The starting design is a 121-residue nanobody that finds no well-defined seat on its target, a bacterial response regulatory domain-containing protein. All structures and binding effects here are inferred by computation, and none is measured.

Target sequence: MAGKRVLIIDDDPDLVEAVSMLLETEGMEPLAAYGGIEGLEKARQESPDLIVLDVMMEDKDGFAVAKEVSKDQALRDIPVIMLTAVADHAMDSSYAPHSAIKSLEVDEWFDKPVDPAALVKRIKELVG

Starting nanobody: QVQLVESGGGVVQPGRSLRLSCAASGFTDDNYPMGWYRQAPGKQRELVARILPGDSPINYADSVKGRFTISRDNSKNTMYLQMNSLKPEDTAVYYCAALNLLSVPGAQLHWGQGTQVTVSS

Predicted starting complex, target first:
Amino acid sequence: MAGKRVLIIDDDPDLVEAVSMLLETEGMEPLAAYGGIEGLEKARQESPDLIVLDVMMEDKDGFAVAKEVSKDQALRDIPVIMLTAVADHAMDSSYAPHSAIKSLEVDEWFDKPVDPAALVKRIKELVG
Amino acid sequence: QVQLVESGGGVVQPGRSLRLSCAASGFTDDNYPMGWYRQAPGKQRELVARILPGDSPINYADSVKGRFTISRDNSKNTMYLQMNSLKPEDTAVYYCAALNLLSVPGAQLHWGQGTQVTVSS
Repeated sequence: MAGKRVLIIDDDPDLVEAVSMLLETEGMEPLAAYGGIEGLEKARQESPDLIVLDVMMEDKDGFAVAKEVSKDQALRDIPVIMLTAVADHAMDSSYAPHSAIKSLEVDEWFDKPVDPAALVKRIKELVG
Repeated sequence: QVQLVESGGGVVQPGRSLRLSCAASGFTDDNYPMGWYRQAPGKQRELVARILPGDSPINYADSVKGRFTISRDNSKNTMYLQMNSLKPEDTAVYYCAALNLLSVPGAQLHWGQGTQVTVSS
């Protein structure tokens, strides 16, 4: 289990540090990126075992990043967990139907603020 | 209520040593990770070192390896940073941080107010 490398892509540096500390207590190695463009570059450079990916980023949002990951032959097998705002539970609207979100090739979705036990459990399931 | 208080900063000459302390209060146990961070003028905050609950130092920044030592006394809920062979580029505000896993909803990262370290002749 030790040595699994998890890339966190989020433009909130406090969230990146909190998740990084959480991963380290579980014996995993955090990698950090503070935007969607940096995140894609680091994913290609580092080949992480899993990506934790924020949706709302200024330079390139998480949906765009996830789509690029799914298309890139070097990256498309890396599990992706998306982090999203609470408003996600209202996604029954006709504009953003539930099925359109599920068409993204991502492995899990979590609402912020993130439940640390649930996040760790899912990461271990996906990398293990 | 969780609080972190740094102390031990000051103005020192290059080559000298300082020891920083971070007193933690408001946690219900000692099973939480901690870390030292610093922010130099005009730069983003950077990690100096982290320490896991089992008193296991990890992730020293390359610029401080061999000179700084992170440690922790769980009986006092206090983390330390021993800074030896100080250089002008170590000048920064030093912050401690701790992750409170017992807060709901989700994990909560707590920061101290910071302590200034200035290394100059």

Numbering runs sequentially along each chain, with no antibody scheme. Every substitution is in the nanobody and is made on the incumbent, the best design so far.

## Design 1: positions 35 and 97

Binding-wise, the G35M+A97W variant is predicted to be impaired. It adds bulk to CDR1 and the base of CDR3, but neither it nor the start docks convincingly, so contacts cannot tell us why.

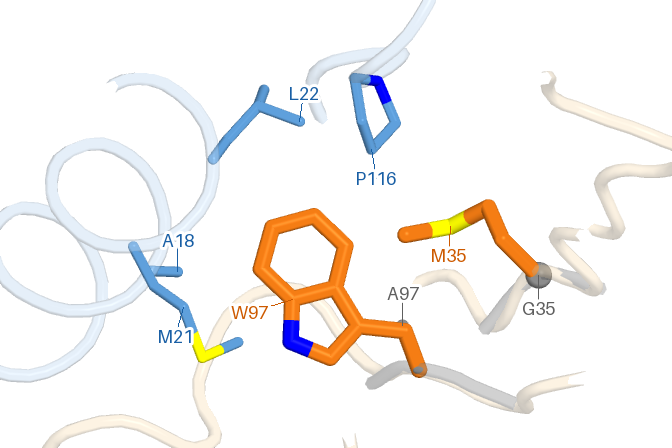
A97W and G35M near target A18, M21, L22 and P116, with the old binder laid onto the new pose, old side chains gray, new ones orange and target residues blue. Dashes in these pictures mark polar contacts in a single prediction; the discussion ignores those that don't recur across predictions.

## Design 2: positions 33 and 109

Here's my read on P33V+L109K: probably a loss in modelled affinity. CDR1 gives up a rigid proline and CDR3 trades a hydrophobic side chain for a charge. The pose remains uncertain, leaving the cause open.

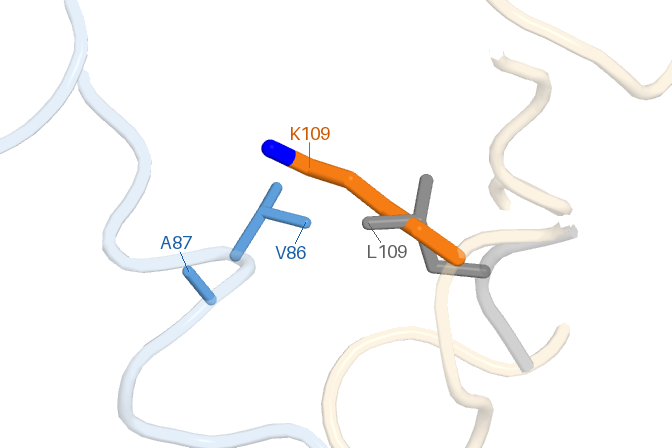
L109K near target V86 and A87, with the old binder laid onto the new pose.

## Design 3: positions 35 and 58

Here's the takeaway for G35D+I58V: predicted binding deteriorates. An acid enters CDR1 and a CDR2 side chain shortens, again with no reliable interface to interpret. The start remains the incumbent.

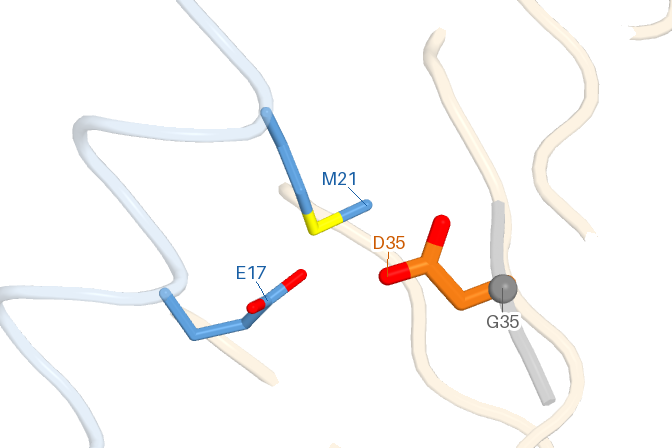
G35D near target E17 and M21.

## Design 4: positions 58, 105 and 106

Per the model, I58S+P105L+G106S probably boosts affinity for the target. A defined pose now emerges. In CDR2, S58 hydrogen-bonds to target E24, which an isoleucine side chain cannot do. In CDR3, S106 rests against target P113, while L105 has no consistent partner. The new hydroxyls or altered loop flexibility may help, but I cannot separate them. All three substitutions carry forward.

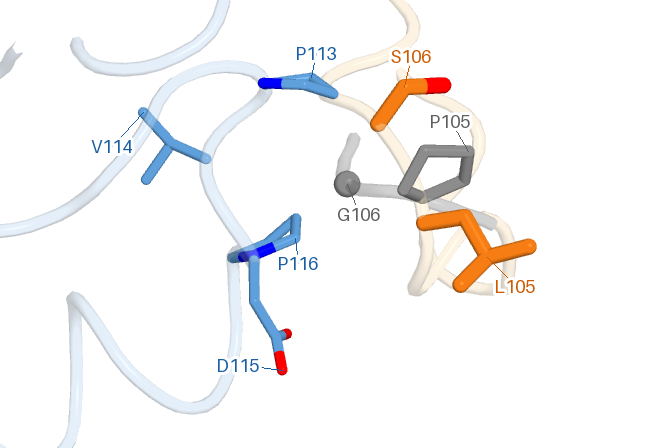
P105L and G106S near target P113, V114, D115 and P116.

## Design 5: positions 50, 104 and 106

The R50N+V104H+S106W variant, set against the incumbent, is predicted to be a far weaker binder. R50 had formed salt bridges with target E17 and E24, V104 had grazed target D115, and S106 had lain against target P113. Now the pose is unresolved. Asparagine lacks arginine's charge and reach, a plausible cause, though the bulkier CDR3 could also contribute.

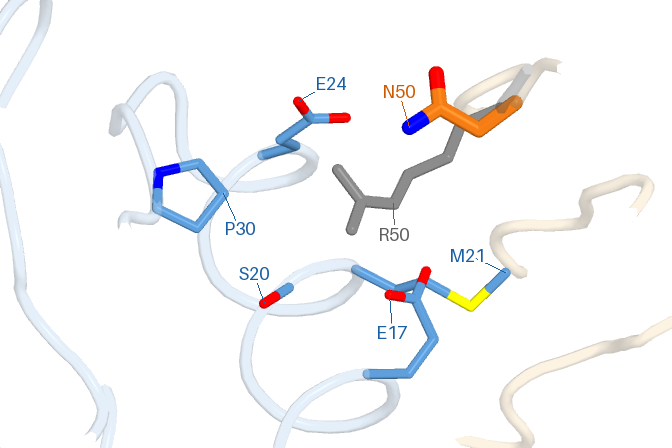
R50N near target E17, M21 and E24, with the variant laid onto the earlier pose.

## Design 6: positions 56 and 104

If S56T+V104E is engineered into this binder, the target is expected to find it a tighter partner. Position 56 has no lasting contact either way, and 104 merely goes from brushing target D115 to brushing A117. The pose shifts, however: L105 now packs against target A118 and K121, and S106 hydrogen-bonds to target D115. The benefit may therefore come through neighbours. This becomes the incumbent.

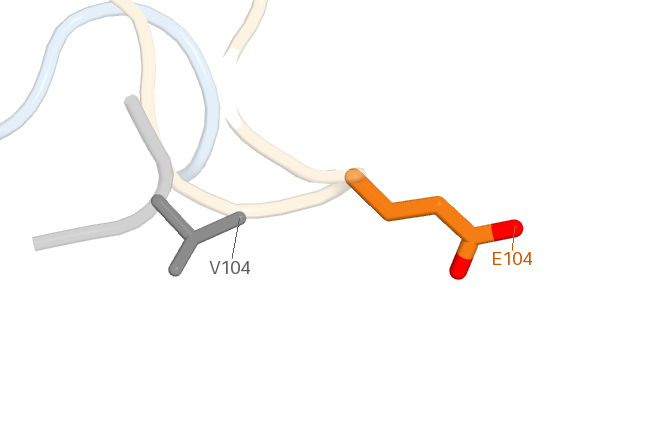
V104E, with the old binder laid onto the new pose and no target residue close enough to draw.

## Design 7: positions 58, 106 and 109

Binding-wise, S58N+S106N+L109F is modelled as impaired. N58 keeps the hydrogen bond to target E24, but N106 loses the one to target D115, only skimming that residue and A117. F109 retains leucine's packing against target D14, E17 and M21 and adds A18. I suspect the lost bond, although the larger ring may also fit less comfortably.

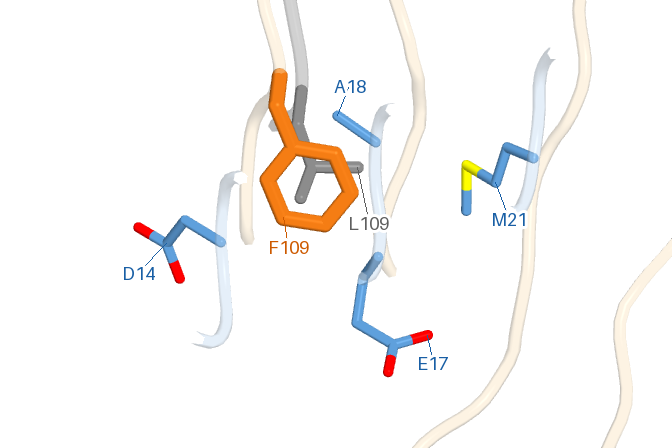
L109F near target D14, E17, A18 and M21.

## Design 8: positions 53 and 109

My read on P53H+L109V is probably a large loss in computed affinity. H53 loses proline's contact with target T25, which the binder's P33 and L52 pick up. V109 still reaches target D14 but no longer E17 or M21. Valine may simply be too short to cover this helical surface, though the histidine could share the blame.

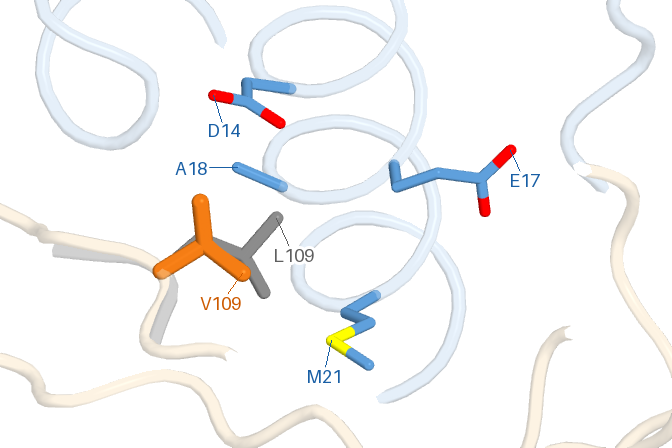
L109V near target D14, E17, A18 and M21.

## Design 9: positions 59 and 109

The takeaway for N59K+L109N is that predicted binding deteriorates sharply. Previously N59 hydrogen-bonded to target E24 and L109 covered target D14, E17 and M21; now there is no dependable pose. Lysine might seem suited to an acidic neighbour, but any such attraction fails to rescue the pair. A polar amide at 109 probably replaces leucine's packing poorly.

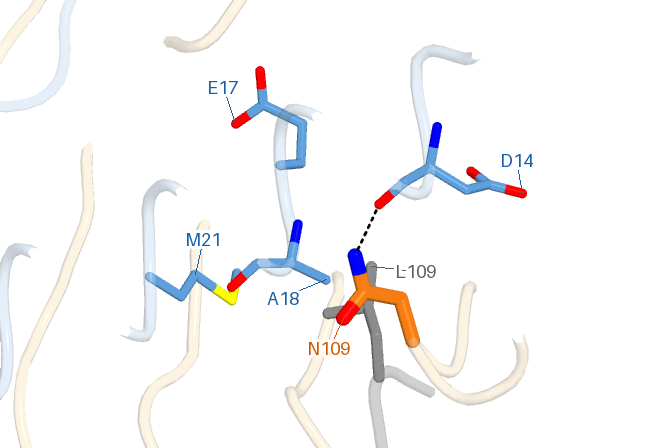
L109N near target D14, E17, A18 and M21.

## Design 10: positions 101 and 106

Per the model, L101F+S106R probably lowers affinity. F101 packs against target L22, which leucine only grazed. R106 lies against target D115 but loses serine's hydrogen bond and forms no salt bridge. Opposite charges need suitable geometry to pair, and arginine may be too long here.

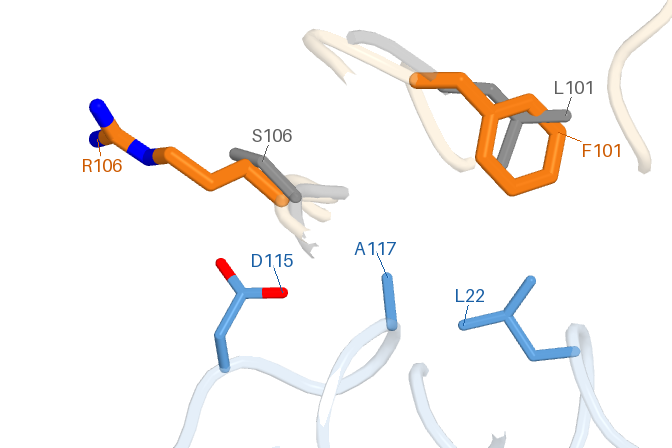
S106R and L101F near target L22, D115 and A117.

## Design 11: positions 104 and 105

Set against the incumbent, E104P+L105P is a weaker binder in the model. Position 104 loses its glancing contact with target A117, and 105 exchanges packing against target A118 and K121 for a faint touch on D115. The unchanged S106 also loses its hydrogen bond to target D115, suggesting that consecutive prolines constrain the loop unfavourably.

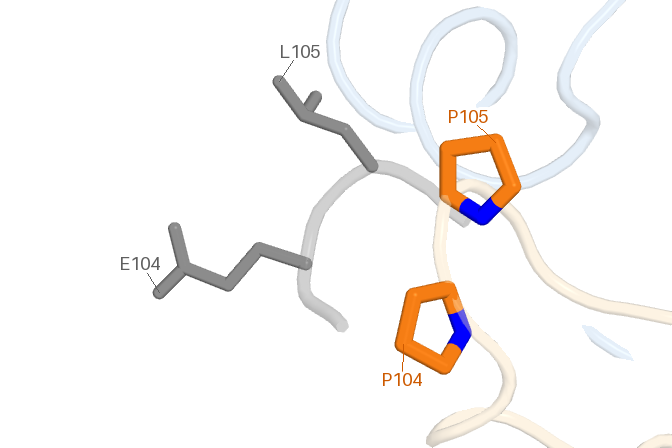
L105P and E104P, with the old binder laid onto the new pose and no target residue close enough to draw.

## Design 12: positions 100 and 101

With N100E+L101I engineered in, the target is predicted to find this binder a tighter partner. Position 100 makes no persistent contact before or after, while I101 turns a marginal touch on target L22 into real packing. E104 also takes over from L105 against target K121. Isoleucine's branching may suit the hydrophobic spot, though an indirect effect of E100 is possible. Both substitutions join the incumbent.

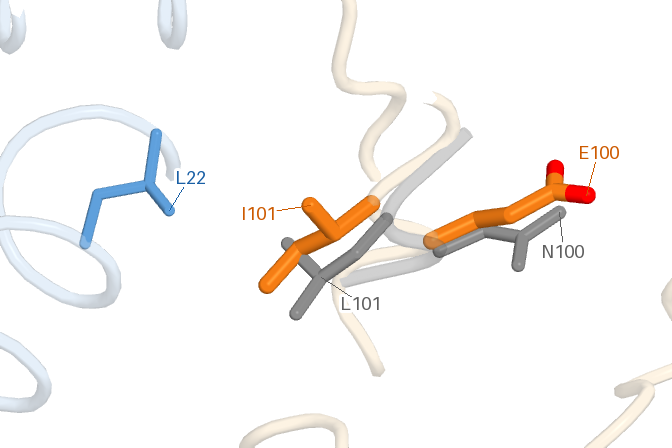
L101I and N100E near target L22.

## Design 13: positions 35 and 109

Binding-wise, G35N+L109N is predicted to be severely impaired. G35 had just reached target M21, and L109 had spanned target D14, E17, A18 and M21. As with the earlier design carrying N109, the pose becomes uncertain. That points toward a need for hydrophobic packing at 109, although crowding at 35 could matter too.

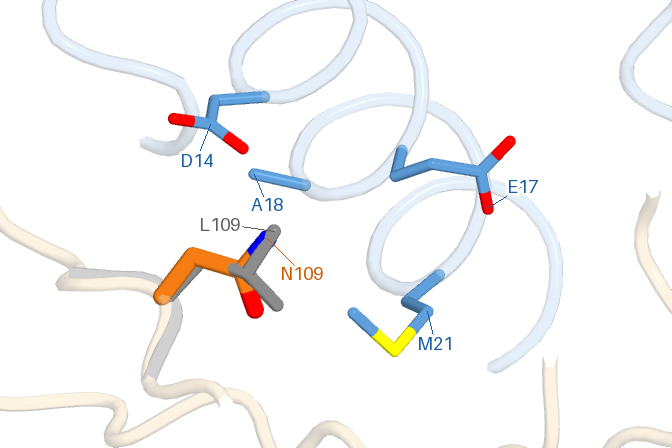
L109N beside target D14, E17, A18 and M21.

## Design 14: positions 104 to 106

Here's my read on E104V+L105D+S106Y: probably a loss in predicted affinity. V104 only skims target A117, A118 and K121, where glutamate packed against the lysine. D105 gains a salt bridge to target K121 but gives up leucine's packing on A118. Y106 leans on target D115, which serine by now only brushed. The exposed salt bridge may not repay the packing surrendered.

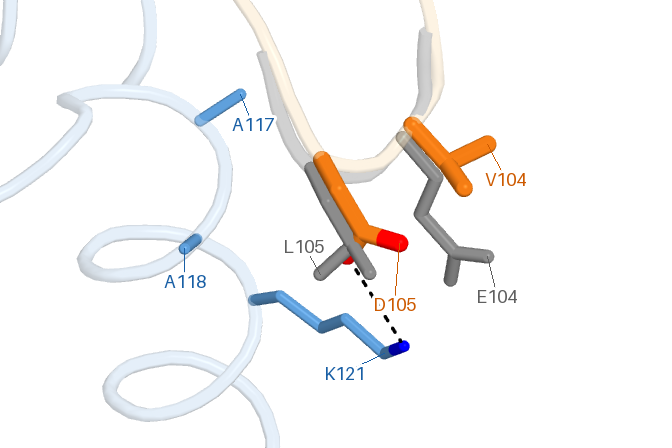
L105D and E104V near target A117, A118 and K121.

## Design 15: positions 34 and 50

Here's the takeaway for M34W+R50T: computed binding deteriorates badly. Residue 34 grazes target M21 either way. T50 packs against target T25, but arginine's salt bridges to E17 and E24 are gone and the pose shifts. The binder's Y37 switches its hydrogen bond from target E17 to E24, and P33 leaves target M21. New contacts, from L52 to target T25 and N59 to the target's E24 backbone, do not compensate. I infer that R50 helps hold the interface in register.

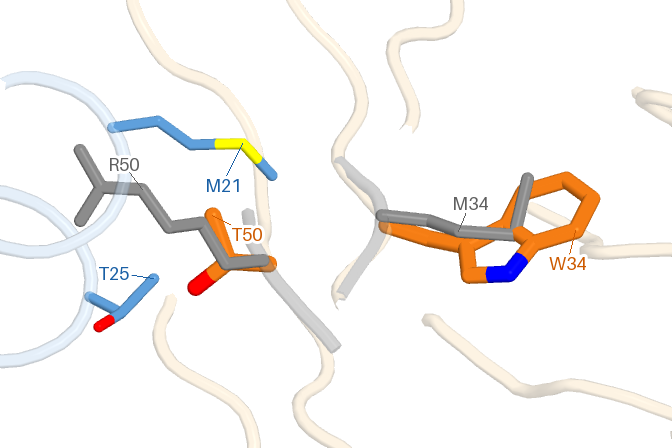
R50T and M34W near target M21 and T25, with the old binder laid onto the new pose.

## Design 16: positions 54 and 55

Per the model, G54S+D55G probably boosts affinity. Neither position holds a target contact, before or after. Elsewhere, P33 and L52 replace P53 against target T25, and S58 adds packing against target E24. Moving the glycine may let CDR2 settle differently, and removing an acid may ease repulsion from this acidic surface, but both are conjecture. The pair carries forward.

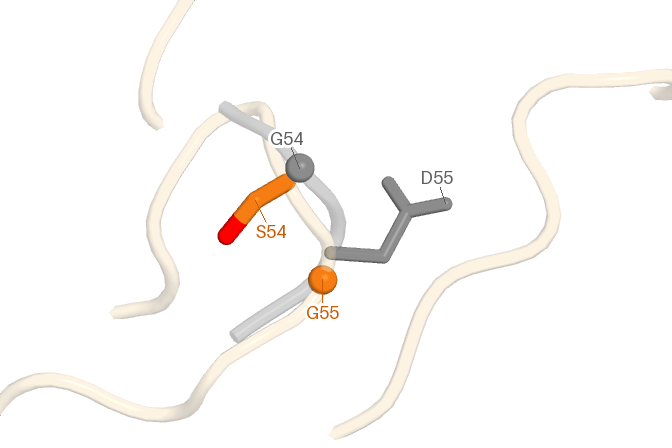
G54S and D55G, with no target residue close enough to draw.

## Design 17: positions 35 and 50

The G35Y+R50Y variant, set against the incumbent, is predicted to bind far more weakly. G35 had lightly touched target M21, while R50 bridged target E17 and E24 and packed against M21 and E24. The variant has no trustworthy pose. Tyrosine cannot supply the positive charge at 50, and a ring at 35 may crowd the interface.

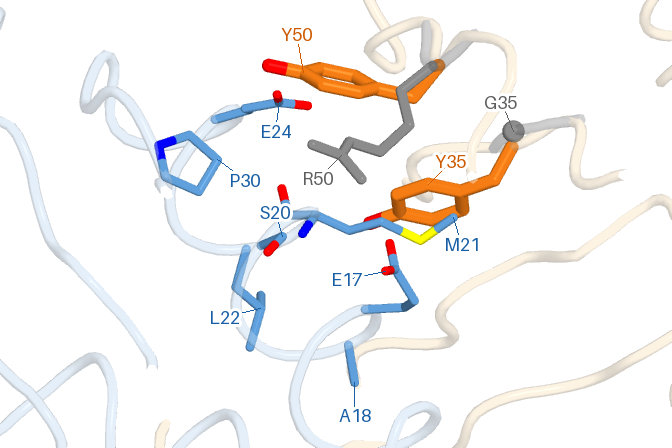
R50Y and G35Y near target E17, M21 and E24, with the variant laid onto the earlier pose.

## The resulting nanobody

Design 16 is the best overall, with a confidently modelled interface and far better predicted binding than the start. It carries G54S+D55G+S56T+I58S+N100E+L101I+V104E+P105L+G106S.

Final sequence: QVQLVESGGGVVQPGRSLRLSCAASGFTDDNYPMGWYRQAPGKQRELVARILPSGTPSNYADSVKGRFTISRDNSKNTMYLQMNSLKPEDTAVYYCAALEILSELSAQLHWGQGTQVTVSS

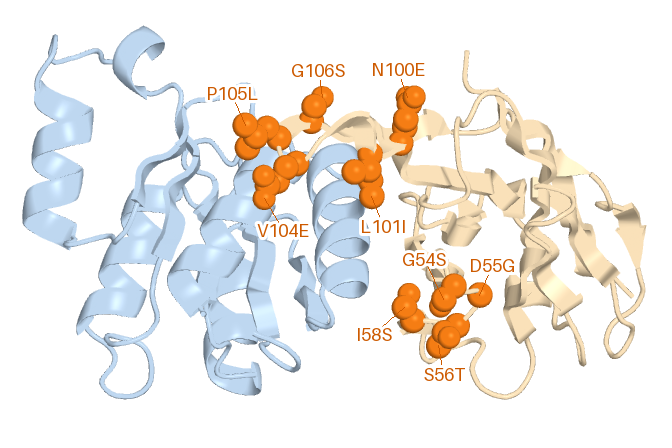
The whole final complex, with the target pale blue, the binder pale orange and side chains that differ from the start as orange spheres.

## What this target wants

The predictions favor positive charges and hydrogen-bond donors along the target's acidic helix. The binder's R50 bridges target E17 and E24, with S58 and N59 also bonding to E24. The framework participates too: Y37 bonds to target E17, while R45 and W111 engage target D14.

Alongside these, they favor nonpolar side chains of moderate size: L99 against target A18, M21 and L22, I101 against L22, L109 against D14 and M21, and P33 and L52 around T25. At the neighbouring patch, the binder's E104 and L105 pack against target K121 and A118 respectively, and A107 bonds through its backbone to target D115. Several of these positions, including the framework contacts and L99, go untested.

The predictions argue against replacing R50, exchanging L109 for shorter, polar or aromatic residues, enlarging G35 or S106, and putting prolines at 104 and 105. Because substitutions always come in groups, these preferences are inferences. An added contact alone does not ensure better predicted binding, and favorable changes can lie just outside the interface, where they may help their neighbours fit.